# Side-chain preferences of a nanobody directed at a Breznakia DUF3284 protein

The nanobody covers a surface of the Breznakia DUF3284 domain-containing protein where helices meet strands and adjoining loops. Aliphatic and aromatic side chains lie there among lysines, acidic residues and amides.

Target sequence: MEVSRIIRGSEEKCFSILMASLLEDIEAAEGKKVKLEDIGKGYNYTKQLQNKLGKAGTIRVTIVEIDSPSVYKASFESAQGVNTLSYILEKVDDTHFKLTYNEEFLSDKKSNNLNYGLMSKLYKRSNKKKANLVLNQIETLVQE

Starting nanobody: EVQLVESGGGLVQAGGSLRLSCVASGIHKLDGRWAWYRQPPGNERDWVATIDDYFMLKADSVKGRFTVSRDNAKNTLYLQMNSLEPEDTATYYCWDNFNAIWGQGTLVTVSS

A model of the two together, with the target as the first chain:
């Protein structure tokens, strides 16, 4: 699933908003303060999440890529497979940038990929609507 | 049917703290995306914070003072509010994005 938007504002500020969200997630999961400078590619932590069927499970989060101010990618590994999120920020002109959000799921088990695909299809309208709601909130924060 | 019930509101002096809870009940599962909104007296409902499986975002007005968390085993969303100011006076609502439903609200009054 992929959505994108051209946003009036600075891609650097957008990236700082994503990094603030990441820091808070890490601190909640690890129970201690961390510095952004200590977080880079390969950094990982564990947390409890509901899976797509609403059941709690342990998730390993790994930072796949951080390339300020243009790329943030992370993977969320569970027993069912791996969700990968990416935020790509591309400067358009002096006042605008394009934010592209992508989410993918992959498993070595074909049944898990089929089940994820069916659940995504079942909630197809809701998934894009939910992503766009979050992009609205990011856009608001960028423009403050 | 899913219902959201906020609690933990009350009267507090400026500089104080409150912890709000929102408990989801019913047989429907959640997708893990929740939000807090607030409606100051005589004003529109304003976004406060959002949390889901992948990120959390907070309005600039509450950054550094409010913390959002959840307990998936209890289907509960929390809002820890510290360093409260009179302008934080509002009815606080939780929002379940999956079911598109609001809670009943809990009143927070911050006195000077």
């Amino acid at each position: 699933m992929e959505v994108s938007r051209i946003i009036r504002g600075s891609e650097e500020k957008c990236f700082s908003i994503l990094m603030a969200s990441l820091l808070e997630d890490i601190e909640a999961a690890e129970g201690k303060k961390v510095k952004l400078e200590d977080i880079g590619k390969g950094y990982n932590y564990t947390k409890q999440l509901q899976n797509k069927l609403g059941k709690a499970g342990t998730i390993r989060v790994t930072i796949v890529e951080i390339d300020s101010p243009s790329v943030y990618k992370a993977s969320f590994e569970s027993a069912q497979g791996v969700n990968t999120l990416s935020y790509i920020l591309e400067k358009v002109d002096d006042t605008h940038f394009k934010l592209t959000y992508n989410e993918e799921f992959l498993s070595d088990k074909k049944s898990n990929n089929l089940n994820y695909g069916l659940m995504s299809k079942l909630y197809k309208r809701s998934n894009k609507k939910k992503a766009n709601l979050v992009l609205n909130q990011i856009e608001t924060l960028v423009q403050e | 049917e899913v219902q959201l019930v906020e609690s933990g509101g009350g009267l507090v002096q400026a500089g104080g703290s409150l912890r709000l809870s929102c408990v989801a009940s019913g047989i429907h599962k959640l997708d893990g995306r929740w939000a807090w909104y607030r409606q100051p007296p005589g004003n529109e409902r304003d976004w406060v914070a959002t949390i889901d499986d992948y990120f959390m975002l907070k309005a600039d007005s509450v950054k550094g003072r409010f913390t959002v968390s959840r307990d998936n085993a209890k289907n509960t969303l929390y809002l820890q509010m510290n360093s409260l100011e009179p302008e934080d006076t509002a009815t606080y609502y939780c929002w379940d994005n999956f079911n598109a439903i609001w809670g009943q609200g809990t009143l927070v009054t911050v006195s000077s």

Numbering is sequential along each chain and follows no antibody convention. All structures are computed, and the effect of each substitution is inferred from the modelled interface rather than measured. Each design is made from, and compared with, the current lead, initially the starting nanobody.

## 1. R33E

R33E, in CDR1, is expected to reduce affinity. The arginine lies against target K130 and V134 and hydrogen-bonds to the K130 backbone, whereas the glutamate design cannot be placed reliably. A carboxylate cannot donate that bond and probably suits the nonpolar valine poorly.

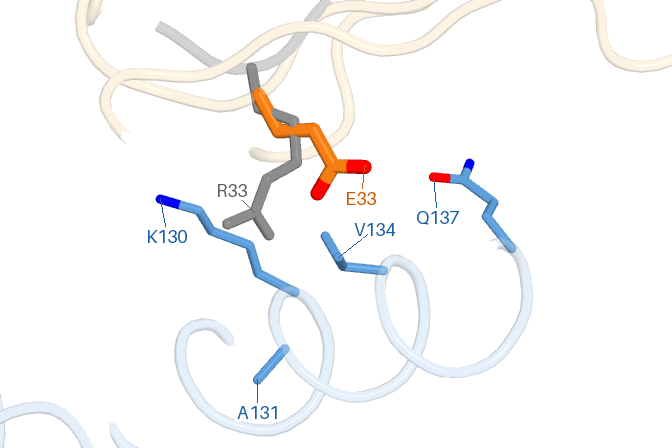
R33E near target K130, A131, V134 and Q137, with the old side chain gray, the new one orange and target residues blue. Throughout, dashed lines are the polar contacts of just the one model drawn; a bond that most other predictions lack is treated as absent in the text.

## 2. R33L

At the same position, R33L is predicted to be strongly beneficial, and it becomes the current lead. Leucine gives up the hydrogen bond and rests against target K130 and L133. K130 also gains a backbone hydrogen bond from binder D31 and a salt bridge with binder D52. The site appears to prefer a compact hydrophobic group to either charge, and removing the arginine may help the target lysine approach its new partners.

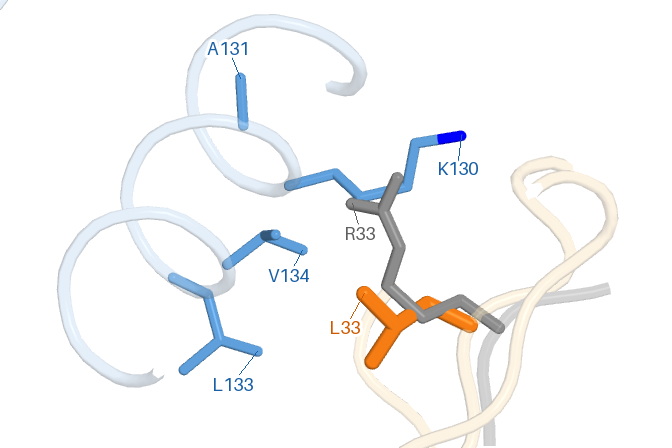
R33L with target K130, A131, L133 and V134.

## 3. K29L

The CDR1 substitution K29L is expected to enhance affinity and is carried forward with R33L. Neither residue at position 29 makes a steady target contact, but the pose shifts. Binder L30 now meets target N51 and K52, binder D31 leaves K130 for a salt bridge with K52, and binder D60 no longer sits near the like charge of target E144. The benefit therefore seems indirect.

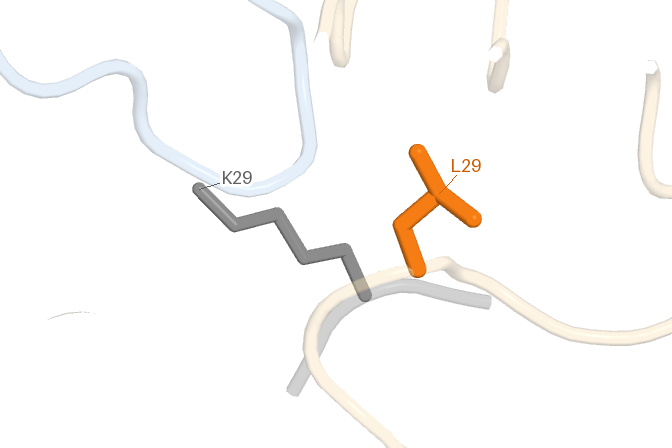
K29L, with no target residue near enough to be drawn.

## 4. D31G

A large reduction in affinity is expected from D31G, also in CDR1. The salt bridge to target K52 disappears, and glycine only grazes target K130. Binder G32 and N72 lose hydrogen bonds to target K130 and N51, respectively. Both the missing charge and a more flexible loop could contribute.

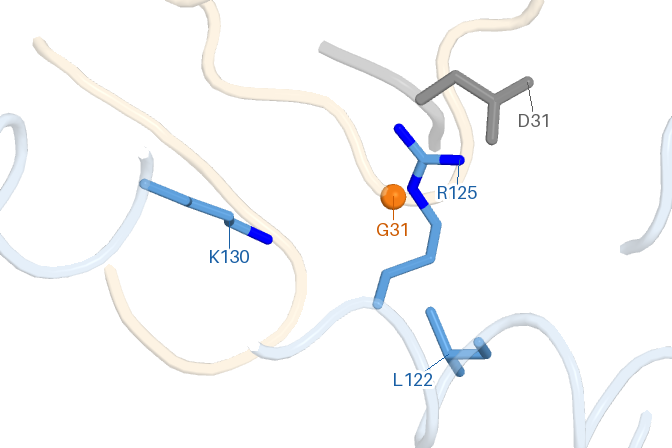
D31G near target L122, R125 and K130, with the old binder laid onto the new pose.

## 5. F98D

In CDR3, F98D is predicted to be strongly deleterious. Phenylalanine spreads across target S126, K129, K130 and L133, and its backbone hydrogen-bonds to K129. Aspartate retains only a glancing contact with S126. Despite the nearby lysines, this patch seems to reward a broad nonpolar surface, which can lie along their hydrocarbon stems, over a negative charge.

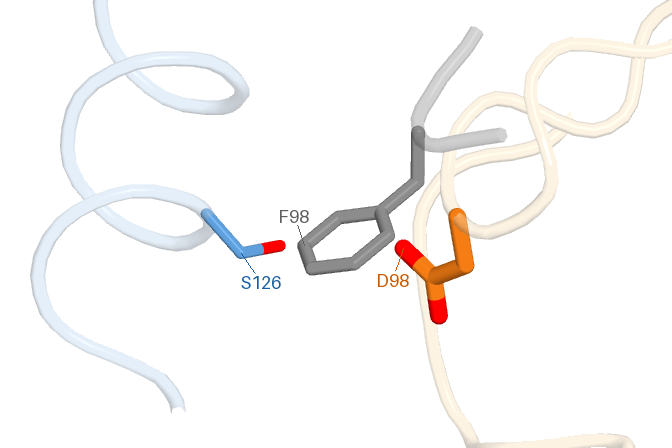
F98D beside target S126, with the old binder superposed on the new pose.

## 6. Y54E

Y54E, in CDR2, is expected to reduce affinity sharply. Tyrosine sits against F76 and L85 on the target strands and hydrogen-bonds to N83. No dependable pose emerges with glutamate, plausibly because it replaces aromatic packing with a charge beside hydrophobic residues.

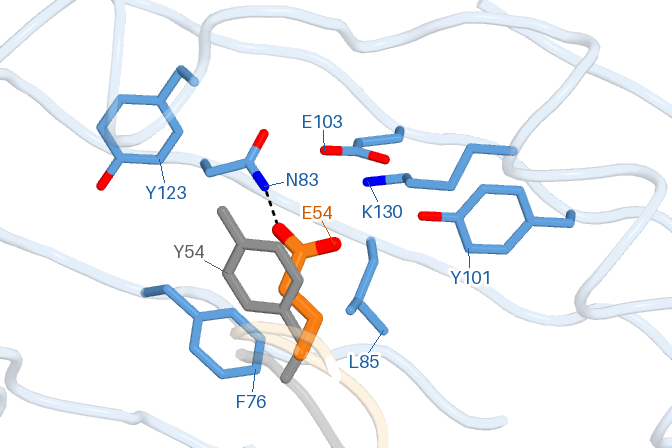
Y54E among target F76, N83, L85, Y101, E103, Y123 and K130.

## 7. L57F

The prediction for L57F, in CDR2, is neutral, so the current lead stands. Leucine touches target Q137 and L141, while phenylalanine also reaches I17, S21, V134 and I138. Binder F55 meanwhile exchanges target V134 for Y87. The wider contact brings no evident advantage, for reasons the contacts leave unclear.

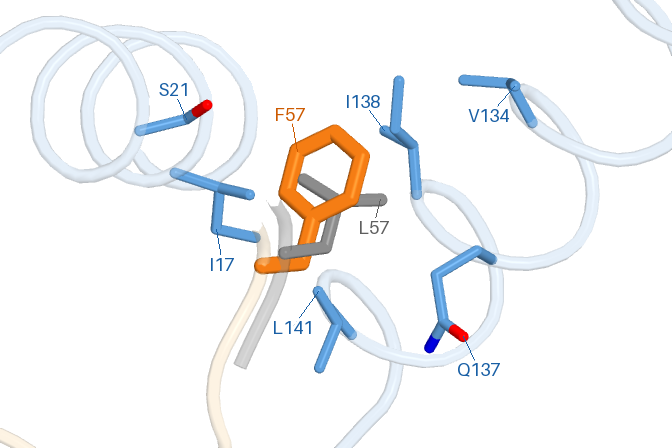
L57F with target I17, S21, V134, Q137, I138 and L141.

## 8. K58M

K58M is expected to leave affinity essentially unchanged and is not retained. This CDR2 lysine both lies against target E24 and forms a salt bridge with it. Methionine preserves only the packing, which suggests that the charge is dispensable while a long side chain remains.

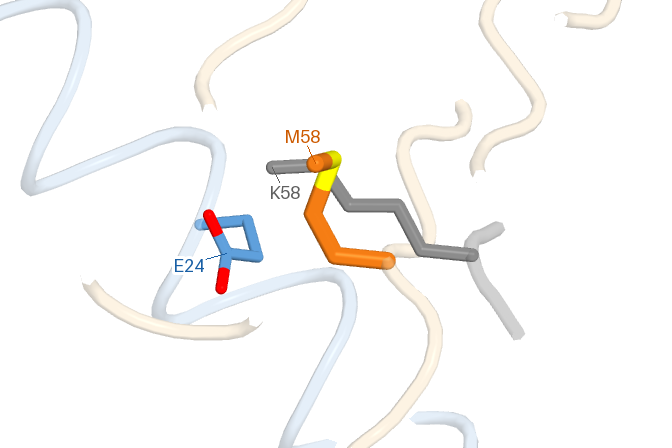
K58M beside target E24.

## 9. L30P

Back in CDR1, L30P is predicted to be neutral, and leucine stays. Proline keeps the contact with target K52, loses that with N51 and adds a backbone hydrogen bond to K130. Binder D71 also gains a hydrogen bond to target Q50. These gains and losses may roughly cancel.

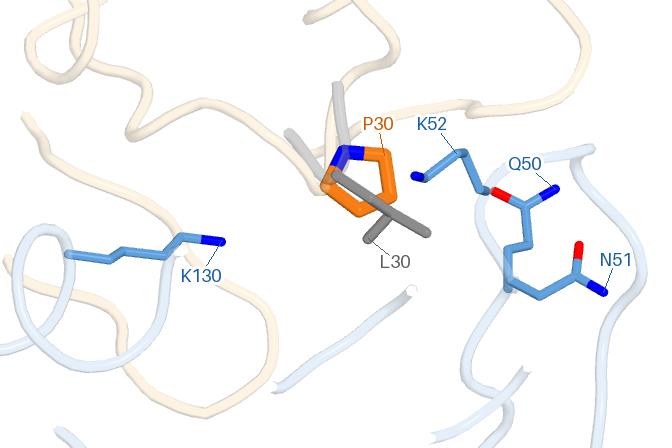
L30P with target Q50, N51, K52 and K130.

## 10. L57Y

L57Y is predicted to be beneficial and joins K29L+R33L in the current lead. Tyrosine keeps leucine's contacts with target Q137 and L141 and extends to I17 and I138. Nearby, binder T50 settles against target Q137 and binder D52 against V134, although binder Y54 loses its bond to N83. Since phenylalanine is predicted to be neutral here, the ring alone seems insufficient. The hydroxyl may alter how CDR2 sits, but it has no identified hydrogen-bond partner.

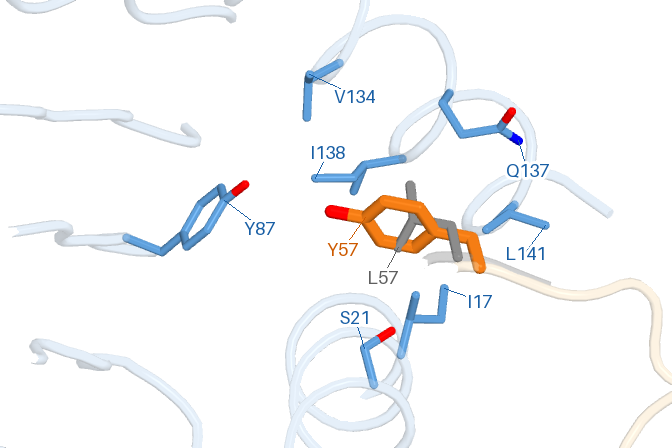
L57Y among target I17, S21, Y87, V134, Q137, I138 and L141.

## 11. Y54K

Reduced affinity is expected for Y54K. In the current lead, this tyrosine contacts target F76, L85, E103 and K124, hydrogen-bonding to E103 and K124. Lysine still reaches F76 and L85 and forms a salt bridge with E103, but loses K124. A flexible chain and an ion pair apparently replace the ring and hydroxyl only in part.

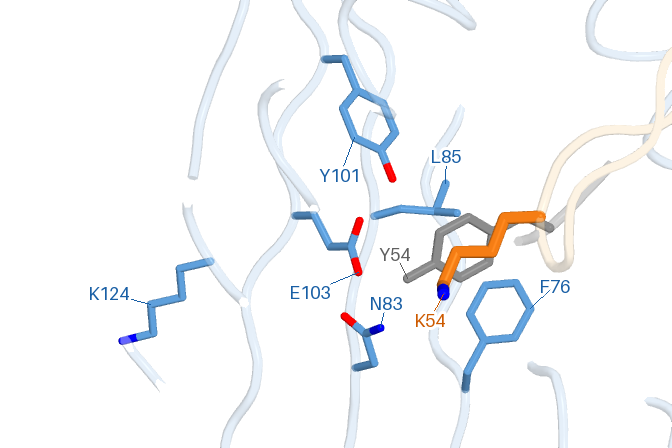
Y54K with target F76, N83, L85, Y101, E103 and K124.

## 12. Y54E

Made this time alongside Y57, Y54E is again predicted to be strongly deleterious. The design has no reliable placement once the tyrosine against target F76, L85, E103 and K124 is removed. Repulsion from E103 could explain why glutamate fares worse than lysine, though both lack the ring.

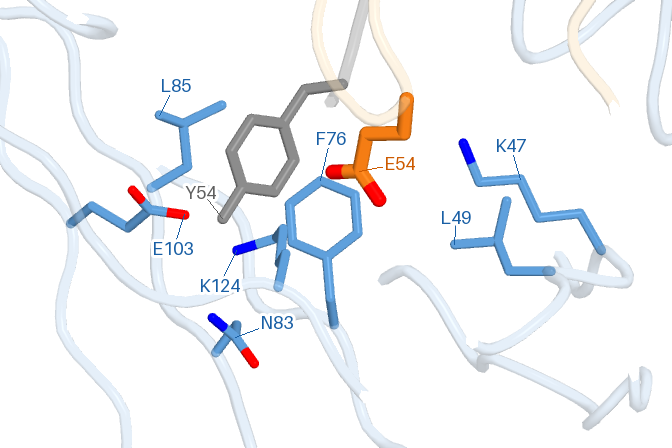
The Y54E variant laid onto the earlier pose, near target K47, L49, F76, N83, L85, E103 and K124.

## 13. M56T

Little change in affinity is expected from the CDR2 substitution M56T, which is not carried forward. Methionine and threonine both hydrogen-bond to target S21 through their backbone. Reliance on the main chain probably accounts for the tolerance.

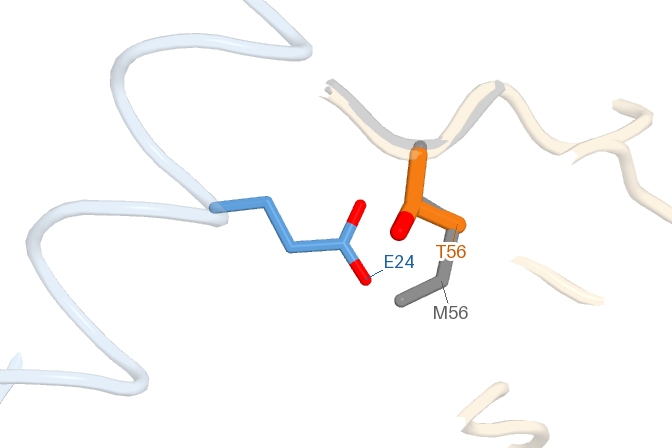
M56T beside target E24.

## 14. F55Y

F55Y, also in CDR2, is expected to reduce affinity greatly. Phenylalanine nestles among target L18, S21, L22 and Y72, and adding a hydroxyl leaves the pose uncertain. This largely hydrophobic pocket may lack either the room or a suitably placed partner for the polar group.

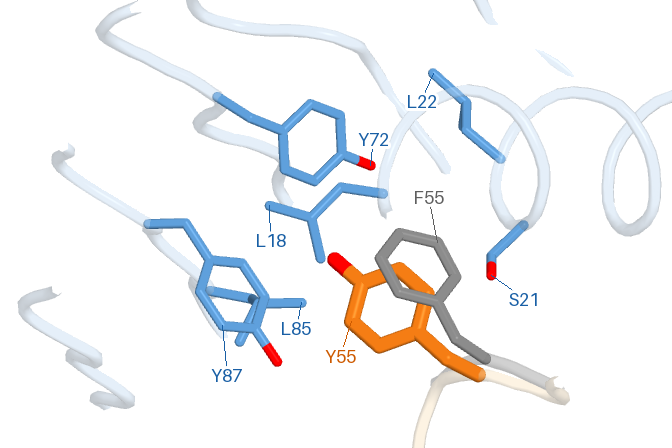
The F55Y variant superposed on the earlier pose, with target L18, S21, L22, Y72, L85 and Y87.

## 15. K58S

A strongly deleterious effect is predicted for K58S. Serine hydrogen-bonds to target E24 but loses both the salt bridge and the packing, and binder T50 no longer rests against target Q137. Because methionine is tolerated without a charge, the loss of side-chain length and packing is the likelier cause.

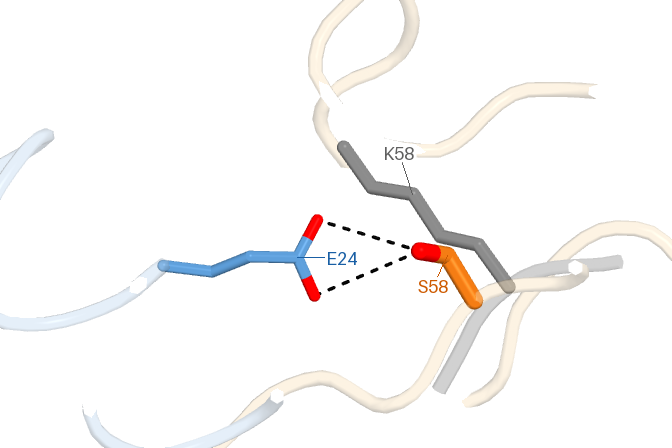
K58S beside target E24.

## 16. F55Q

F55Q is predicted to be highly deleterious. Without the ring that contacts target L18, S21, L22 and Y72, no trustworthy pose is obtained. Glutamine is smaller than tyrosine yet also fares badly, so polarity offers a better shared explanation than crowding alone.

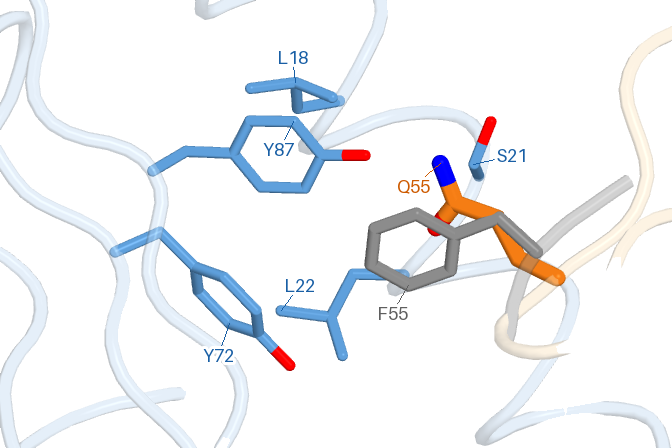
The F55Q variant laid onto the earlier pose, with target L18, S21, L22, Y72 and Y87.

## The resulting design and the target's preferences

The best design overall is K29L+R33L+L57Y. Its interface is modelled with confidence, and together its substitutions are expected to enhance affinity greatly over the starting nanobody.

Final sequence: EVQLVESGGGLVQAGGSLRLSCVASGIHLLDGLWAWYRQPPGNERDWVATIDDYFMYKADSVKGRFTVSRDNAKNTLYLQMNSLEPEDTATYYCWDNFNAIWGQGTLVTVSS

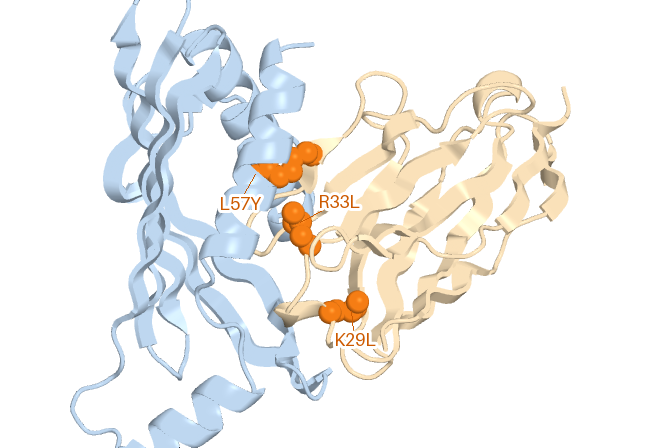
The final complex, with the target pale blue, the binder pale orange and the side chains of K29L+R33L+L57Y as orange spheres.

The predictions favor an interface carried by aromatic binder residues, each matched to its site. Phenylalanine suits position 55, against target L18, L22 and Y72, and position 98, along target K129, K130 and L133. Tyrosine is favored at 54, where it combines packing on target F76 and L85 with hydrogen bonds, and at 57, beside target I17, I138 and L141.

Around these, the predictions favor leucine at binder position 33, aspartate at 31 to pair with target K52, and a long side chain at 58 to lie against target E24. Leucine at 29 seems to help indirectly, while 30 tolerates proline and 56 threonine. Binder W47 and T50 contact target Q137, but alternatives there are untested. The changes predicted to be best avoided are a charge at 33 or 54, a polar group at 55, aspartate at 98, and shortening of the side chain at 31 or 58.